# Designing an antibody against a DUF2493 protein

The target is a bacterial protein containing a DUF2493 domain.

Target sequence: MRVFVCGGRGFTDRESLRSALDRIASGARIDVVIHGDAAGADRLAGEWARLSGIRELAFPADWERHGRAAGPIRNRRMLVEGEPDLVVAFPGGRGTANMMRQARAAGVPVLEPITASGETSGR

Starting antibody Fv: VH: QVQLVQSGAEVKKPGSSVKVSCKASGYTFTSYLISWVRQAPGQGLEYLGYIDPDLGYTNYNDKFKGRVTITADKSTSTAYMELSSLRSEDTAVYYCARGSFPRRYNSFDVWGQGTMVTVSS VL: DVVMTQSPLSLPVTLGQPASISCRSSQSVVLSKGRTYLYWFQQRPGQSPRRLIYKVSNRSSGVPDRFSGSGSGTDFTLKISRVEAEDVGVYYCMQGAQLPYTFGQGTKLEIK

Co-folded model of the target and the binder:
């Protein structure tokens, strides 16, 4: 299973992310963790992958080349070239919302393991 | 019915450029990738690159060393492929093909009729 | 780049007889379980290529059931159970697992 992780650059809840990804990995083999190489959720997902012995694939946005469109272009590139089976979205802003919209339009399942009313009310 | 209709044959001199058009109809242009493939006379197929017409994102085969440029015009539902610094070995039929999006399972499901580009001195 | 190698390159066949074309990739074309990006195309004389098979064994819409694809890992096969006159042309395998996408050399099928 190829898992793409996204979320806000300000997302710092390492234990909630670890718990969610551990739970996903217990249900199916994860072959690669894909992320946008940004701060926050992306960085934490990369750390989790390295600690878990799972291959990592980064898709950084090219702000110099694409300006304001760099986020949406990177997200499309991940869908076309990364070929995710699942998007795992942690709390985030417009970039995360864009990723979820693109994934759903592409028929890729989206999982939000942490919600405002969620059972993942960690510390 | 989904169609890709390409511009007509061209004869070019070495060192010049060619721009081939590919007009799409019968589907939502921005929902699919457009890829370009060429075929030299008596030879096999060679992939050039693709464009995402919605966002303008492209990916090119490095073999062409920046000589290829793929663009799209959403208002006319038309993709373009430009190949610069033409050489005699660029003589080929150039095809556009509809790529897979949202899922890659439908790659190259519809092809244009081809555009013959002849490069001769 | 992933090199795709077809065999044979020339395939004379008697009408009504079976035909088999082999395709081998220099690297795995499997992205994950159930995601093997191996395709087959047919190019009839004077025409654009037409997709026959996607993801190893799935026939495209309108492709007769006498065409079948199989294989795994790096070794793939296109079979025609009973060759008809309209099957004359060149057959290409393609990998879509890694960019740039690459094609086999082609197999020219002829009626003898």
């Amino acid at each position: 299973m190829r898992v793409f992780v996204c979320g806000g650059r300000g997302f710092t809840d390492r234990e909630s992310l670890r718990s969610a990804l551990d739970r996903i990995a217990s249900g199916a083999r994860i072959d690669v963790v894909i992320h946008g190489d940004a701060a926050g959720a992306d960085r934490l997902a990369g750390e989790w992958a390295r600690l878990s012995g799972i291959r990592e694939l980064a898709f950084p946005a090219d702000w110099e080349r694409h300006g304001r469109a760099a986020g949406p272009i990177r997200n499309r590139r991940m869908l076309v070239e990364g070929e995710p089976d699942l998007v795992v979205a942690f709390p985030g802003g417009r970039g995360t919302a864009n990723m979820m919209r693109q994934a759903r339009a592409a028929g890729v399942p989206v999982l939000e393991p942490i919600t405002a009313s969620g059972e993942t009310s960690g510390r | 019915q989904v169609q890709l209709v390409q511009s007509g044959a061209e004869v070019k001199k070495p060192g010049s450029s060619v721009k081939v058009s590919c007009k799409a109809s019968g589907y939502t242009f921005t929902s699919y990738l457009i890829s370009w493939v060429r075929q030299a006379p008596g030879q096999g197929l060679e992939y050039l690159g693709y464009i995402d017409p919605d966002l303008g994102y492209t990916n090119y085969n490095d073999k062409f060393k920046g000589r290829v440029t793929i663009t799209a015009d959403k208002s006319t539902s038309t993709a373009y492929m430009e190949l610069s610094s033409l050489r005699s070995e660029d003589t080929a039929v150039y095809y556009c093909a509809r790529g897979s999006f949202p899922r890659r399972y439908n790659s190259f499901d519809v092809w244009g009729q081809g555009t013959m580009v002849t490069v001769s001195s | 780049d992933v090199v795709m190698t077809q065999s044979p390159l020339s395939l004379p066949v008697t009408l009504g007889q079976p035909a088999s074309i082999s395709c081998r990739s220099s690297q795995s074309v499997v992205l994950s379980k159930g995601r093997t990006y191996l395709y087959w195309f047919q190019q009839r004389p004077g025409q654009s290529p037409r997709r026959l098979i996607y993801k190893v064994s799935n026939r495209s819409s309108g492709v007769p059931d006498r065409f079948s694809g199989s294989g795994s890992g790096t070794d793939f096969t296109l079979k025609i159970s009973r060759v008809e006159a309209e099957d004359v042309g060149v057959y290409y395998c393609m990998q879509g697992a890694q960019l740039p996408y690459t094609f086999g050399q082609g197999t020219k099928l002829e009626i003898k």

The site spans a helical stretch from P72 to E81, the following loop with E83, P84 and D85, and nearby residues including R2, A106 and V108. It mixes charged and nonpolar side chains.

Numbering is sequential along each chain. Antibody residues are marked heavy-chain or light-chain, and all others belong to the target. All structures and binding effects here are inferred by computation rather than observed.

## 1. Heavy-chain P102L

Heavy-chain P102, in CDR-H3, rests against A106. What happens when it becomes leucine?

The design outperforms the starting antibody in silico, and the edit is kept. Leucine touches both L79 and A106, while heavy-chain R103 gains hydrogen bonds and a salt bridge to E83. Replacing proline probably both extends the nonpolar contact and lets the loop settle differently.

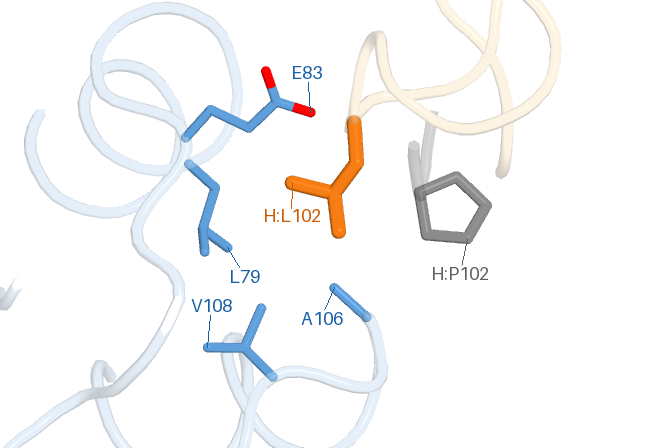
Heavy-chain P102L, with the old binder laid onto the new pose, shows the old side chain in gray, the new in orange, and target L79, E83, A106 and V108 in blue. Here and below, any dashes link polar atoms that lie close in one sampled model; the text counts only contacts that most of the models share.

## 2. Light-chain L31W

In CDR-L1, light-chain L31 touches R2 and E83, and its backbone hydrogen-bonds to R2. How does a larger tryptophan fare?

The prediction is essentially unchanged, so leucine stays. Tryptophan adds contact with E81 and a hydrogen bond to E83, but light-chain S32 leaves R2 and light-chain R35 loses a hydrogen bond. These changes may cancel out.

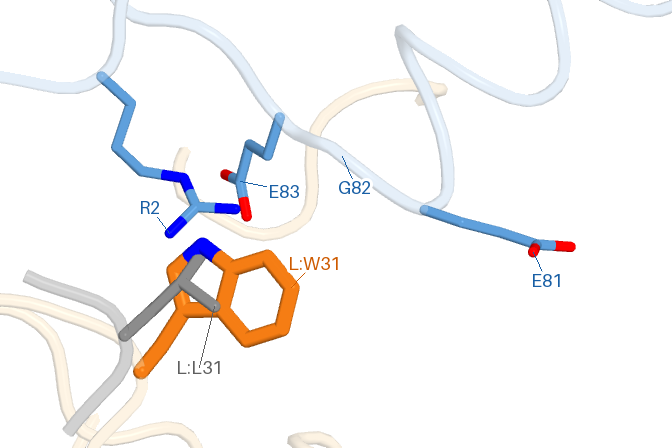
Light-chain L31W is shown with target R2, E81, G82 and E83.

## 3. Heavy-chain R104K

Heavy-chain R104, in CDR-H3, forms a salt bridge and a backbone hydrogen bond with E83, and also bonds to the backbone of P84. What does lysine do here?

It brings a large predicted loss against the best design so far, and the antibody can no longer be placed reliably. Positive charge alone seems insufficient, perhaps because lysine lacks arginine's reach and multiple hydrogen-bonding nitrogens.

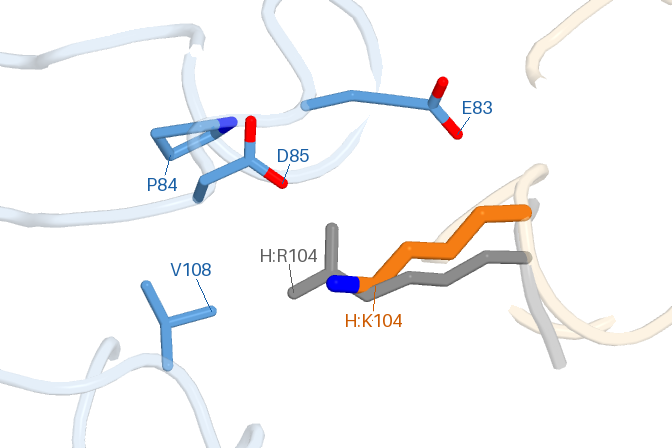
Heavy-chain R104K is shown with target E83, P84, D85 and V108.

## 4. Heavy-chain F101I

The ring of heavy-chain F101, also in CDR-H3, lies against R76 and V80. How does isoleucine compare?

The result is a predicted gain, and the edit carries forward. Isoleucine keeps only the R76 contact, but heavy-chain L102 now reaches V108. The smaller side chain may let its neighbour sit more snugly.

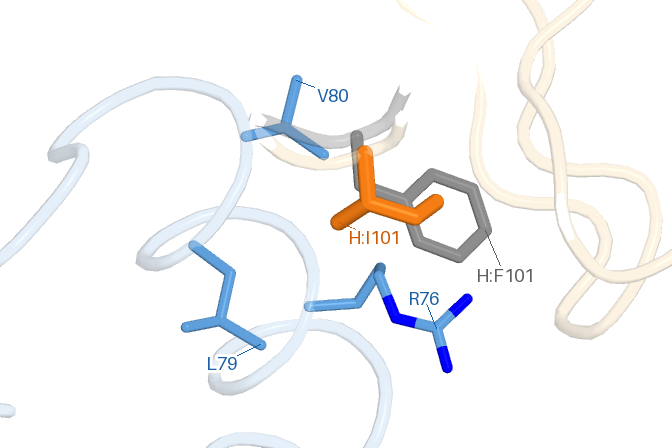
Heavy-chain F101I appears beside target R76, L79 and V80.

## 5. Heavy-chain R104S

Heavy-chain R104 still holds E83 and the P84 backbone. What follows from a small, neutral serine?

This design underperforms the best so far by a wide margin in silico, with no dependable binding arrangement. Together with the lysine result, this suggests that the site depends on arginine's particular shape and bonding.

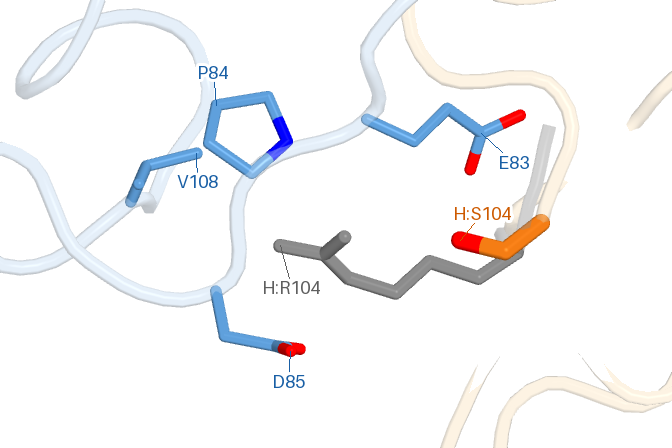
Heavy-chain R104S appears with target E83, P84, D85 and V108.

## 6. Heavy-chain Y50L

In CDR-H2, heavy-chain Y50 touches V80 and hydrogen-bonds to E81. What is the effect of leucine?

The design outperforms the best so far in silico and takes its place. Leucine makes no lasting target contact, and heavy-chain N59 also loses its bond to E81. However, heavy-chain Y57 gains contact with R76 and V80, so the benefit may come from giving that ring room.

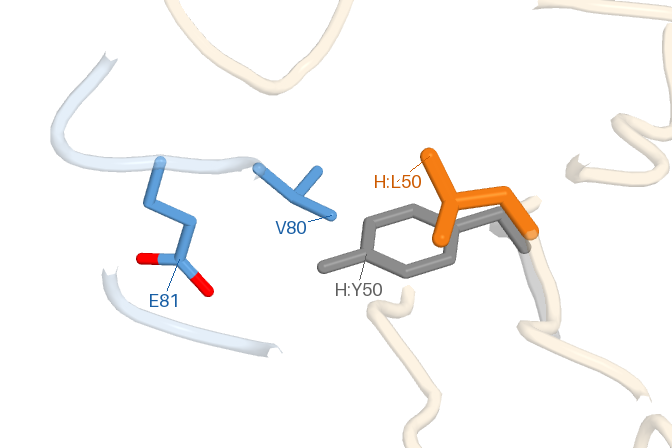
Heavy-chain Y50L is shown with target V80 and E81.

## 7. Heavy-chain I101Q

Heavy-chain I101 now sits against R76 and L79. How does polar glutamine perform there?

A predicted loss follows, and isoleucine stays. Glutamine finds no stable partner, probably because its amide is a poor match for L79 and the hydrocarbon stem of R76.

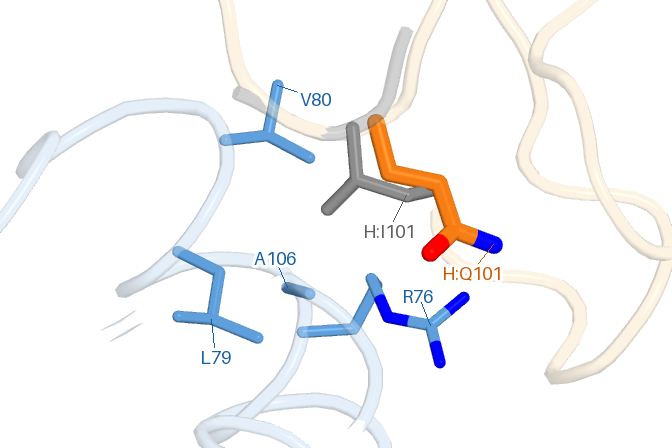
Heavy-chain I101Q is drawn with target R76, L79, V80 and A106.

## 8. Heavy-chain R103L

Heavy-chain R103, in CDR-H3, bonds to the V80 backbone and meets E83 through both a salt bridge and its own backbone. What changes with leucine?

The design underperforms the best so far in silico. Of those contacts, only the backbone bond to E83 survives, and heavy-chain L102 loses V108. Arginine's polar contacts seem to help position the whole loop.

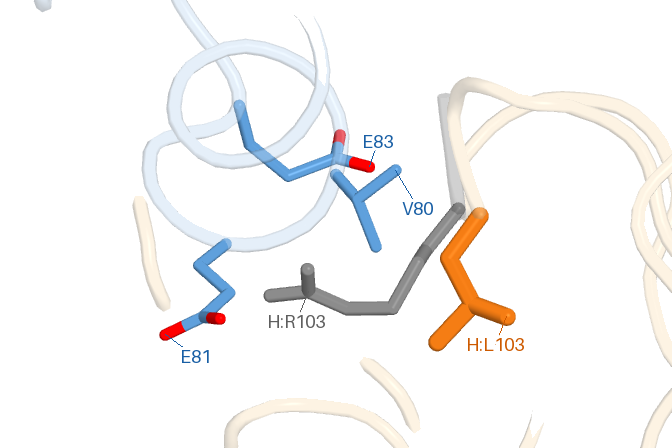
Heavy-chain R103L is shown with target V80, E81 and E83.

## 9. Light-chain S32Y

Light-chain S32, in CDR-L1, lies against R2. What if tyrosine takes its place?

The edit gives a predicted loss and is dropped. Tyrosine gives up R2 and only grazes D31 and D85, suggesting that the ring cannot sit where serine does.

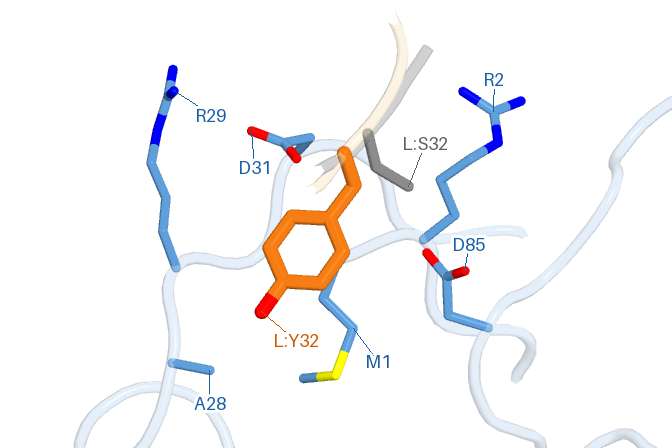
Light-chain S32Y appears with target residues including R2, D31 and D85.

## 10. Heavy-chain R103Y

Heavy-chain R103 links the V80 backbone and E83. How does tyrosine, an aromatic hydrogen-bond donor, do in that role?

Relative to the best design so far, the predicted loss is large. Tyrosine has no consistent target contact, heavy-chain L102 loses V108, and heavy-chain R104 loses P84. Light-chain R35 picks up contacts with E83, but these apparently cannot offset a disturbed CDR-H3.

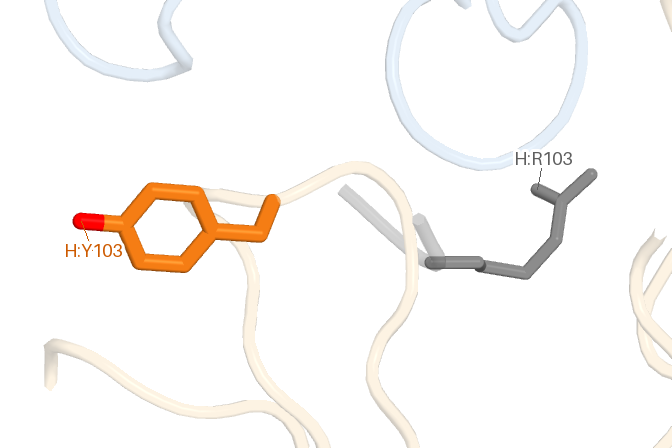
Heavy-chain R103Y is shown with the old binder laid onto the new pose and no target residues drawn.

## 11. Heavy-chain L102W

Heavy-chain L102 nestles among L79, A106 and V108. What does tryptophan make of this nonpolar patch?

In silico, it greatly underperforms the best design so far. The ring keeps L79 and A106 but trades V108 for A105, and heavy-chain R103 loses its backbone bond to E83. The extra bulk probably shifts the loop.

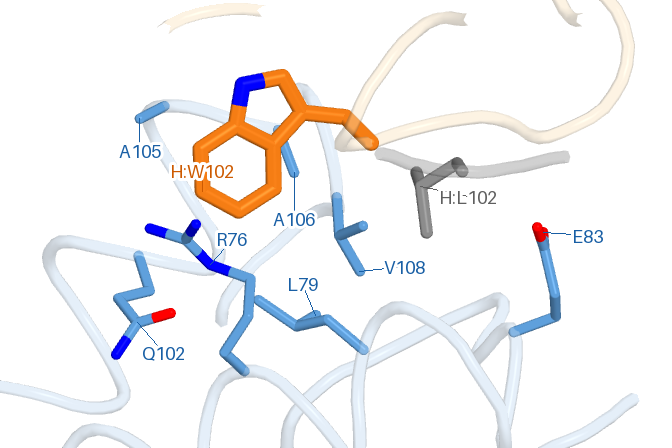
Heavy-chain L102W is drawn with target residues including L79, A105, A106 and V108.

## 12. Heavy-chain Y57A

Heavy-chain Y57, in CDR-H2, lies across R76, R77, V80 and E81 and hydrogen-bonds to E81. What happens when it is trimmed to alanine?

A large predicted loss results, and no trustworthy pose emerges. Alanine has neither ring nor hydroxyl, so the edit likely removes a main anchor on the helix.

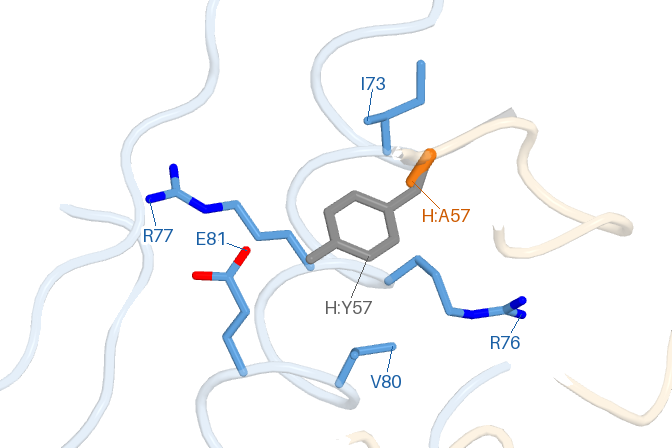
Heavy-chain Y57A, laid onto the earlier design's pose, is shown with target I73, R76, R77, V80 and E81.

## 13. Heavy-chain L102P

Heavy-chain L102 contacts L79, A106 and V108. With heavy-chain Y50L+F101I in place, how does the original proline fare?

It underperforms the best design so far by a long way in silico. Proline merely brushes V80 and E83, and heavy-chain R104 loses some of its E83 contacts. As in the first design, leucine's reach and freer backbone appear to matter.

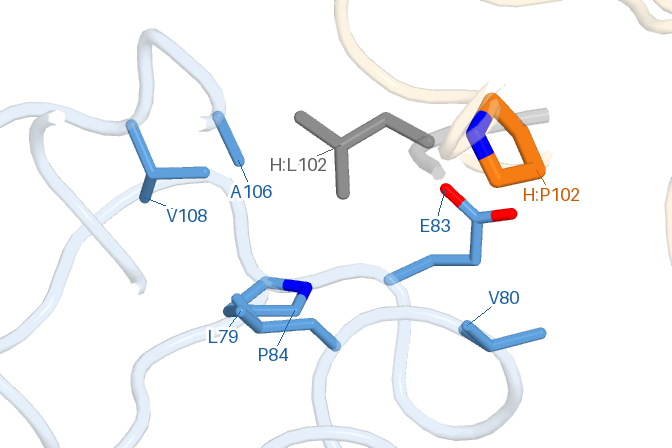
Heavy-chain L102P appears with target residues including L79, V80, E83 and A106.

## 14. Heavy-chain L33D

In CDR-H1, heavy-chain L33 leans on V80. What is the effect of aspartate?

The predicted loss is large, and the antibody's placement becomes uncertain. A likely cause is the cost of burying a negative charge against nonpolar V80, next to acidic E81.

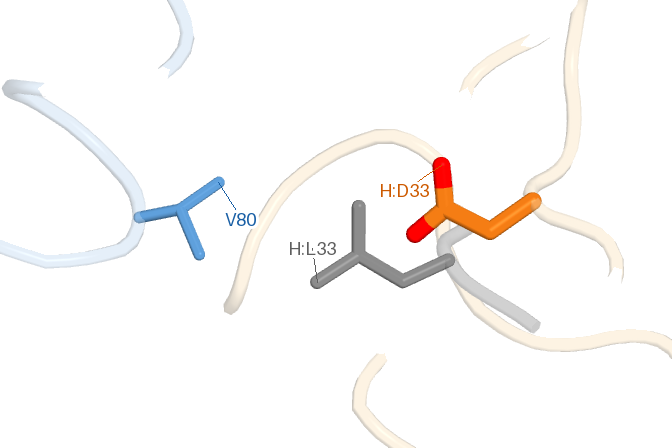
Heavy-chain L33D is shown with target V80.

## 15. Heavy-chain L102R

Heavy-chain L102 still covers L79, A106 and V108. How does a long, charged arginine compare?

The design underperforms in silico, so leucine remains. Arginine keeps A106 and V108 and bonds to the backbones of P84 and G107, but it gives up L79, and heavy-chain R104 loses its own P84 bond. Its flexible stem may partly mimic leucine, which would explain a milder loss than with tryptophan or proline.

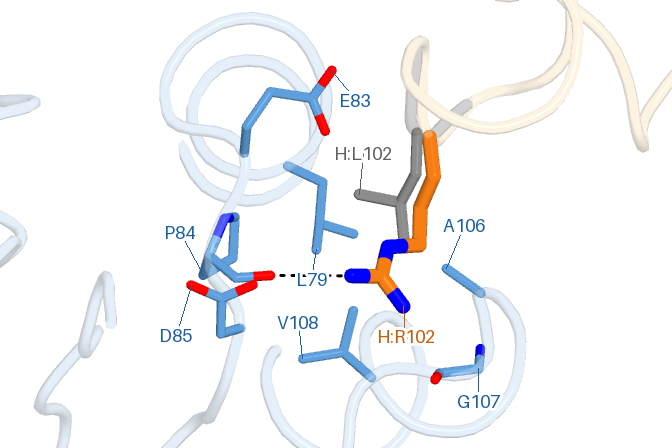
Heavy-chain L102R is drawn with target residues including L79, P84, A106, G107 and V108.

## The resulting antibody

The best design overall carries heavy-chain Y50L+F101I+P102L. It shows a large predicted gain over the start, with a confidently modelled interface.

Final sequence: VH: QVQLVQSGAEVKKPGSSVKVSCKASGYTFTSYLISWVRQAPGQGLEYLGLIDPDLGYTNYNDKFKGRVTITADKSTSTAYMELSSLRSEDTAVYYCARGSILRRYNSFDVWGQGTMVTVSS VL: DVVMTQSPLSLPVTLGQPASISCRSSQSVVLSKGRTYLYWFQQRPGQSPRRLIYKVSNRSSGVPDRFSGSGSGTDFTLKISRVEAEDVGVYYCMQGAQLPYTFGQGTKLEIK

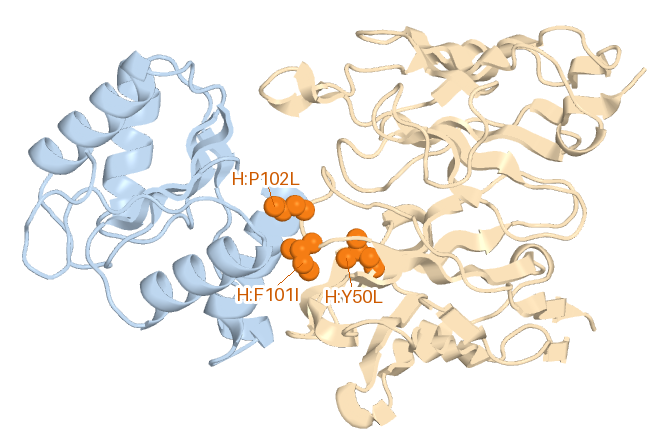
The whole complex shows the target in pale blue, the antibody in pale orange, and side chains that differ from the start as orange spheres.

## What this target wants from a binder

In CDR-H3, the predictions favor two medium-sized aliphatic residues followed by two arginines. Heavy-chain I101 and L102 cover R76, L79, A106 and V108, while heavy-chain R103 and R104 grip E83 and the nearby backbone.

Along the helix, they favor tyrosine at heavy-chain 57, a nonpolar residue at heavy-chain 33 against V80, and leucine over tyrosine at heavy-chain 50. Modelled salt bridges also join heavy-chain D52 and D54 to R76, and light-chain R35 to D85, though no edit tests them.

The predictions argue against replacing either CDR-H3 arginine at the interface, even with lysine at heavy-chain 104. They also disfavor glutamine at heavy-chain 101, proline, tryptophan or arginine at heavy-chain 102, and aspartate at heavy-chain 33. Extra aromatic bulk brings no predicted gain at light-chain 31 and a predicted loss at light-chain 32.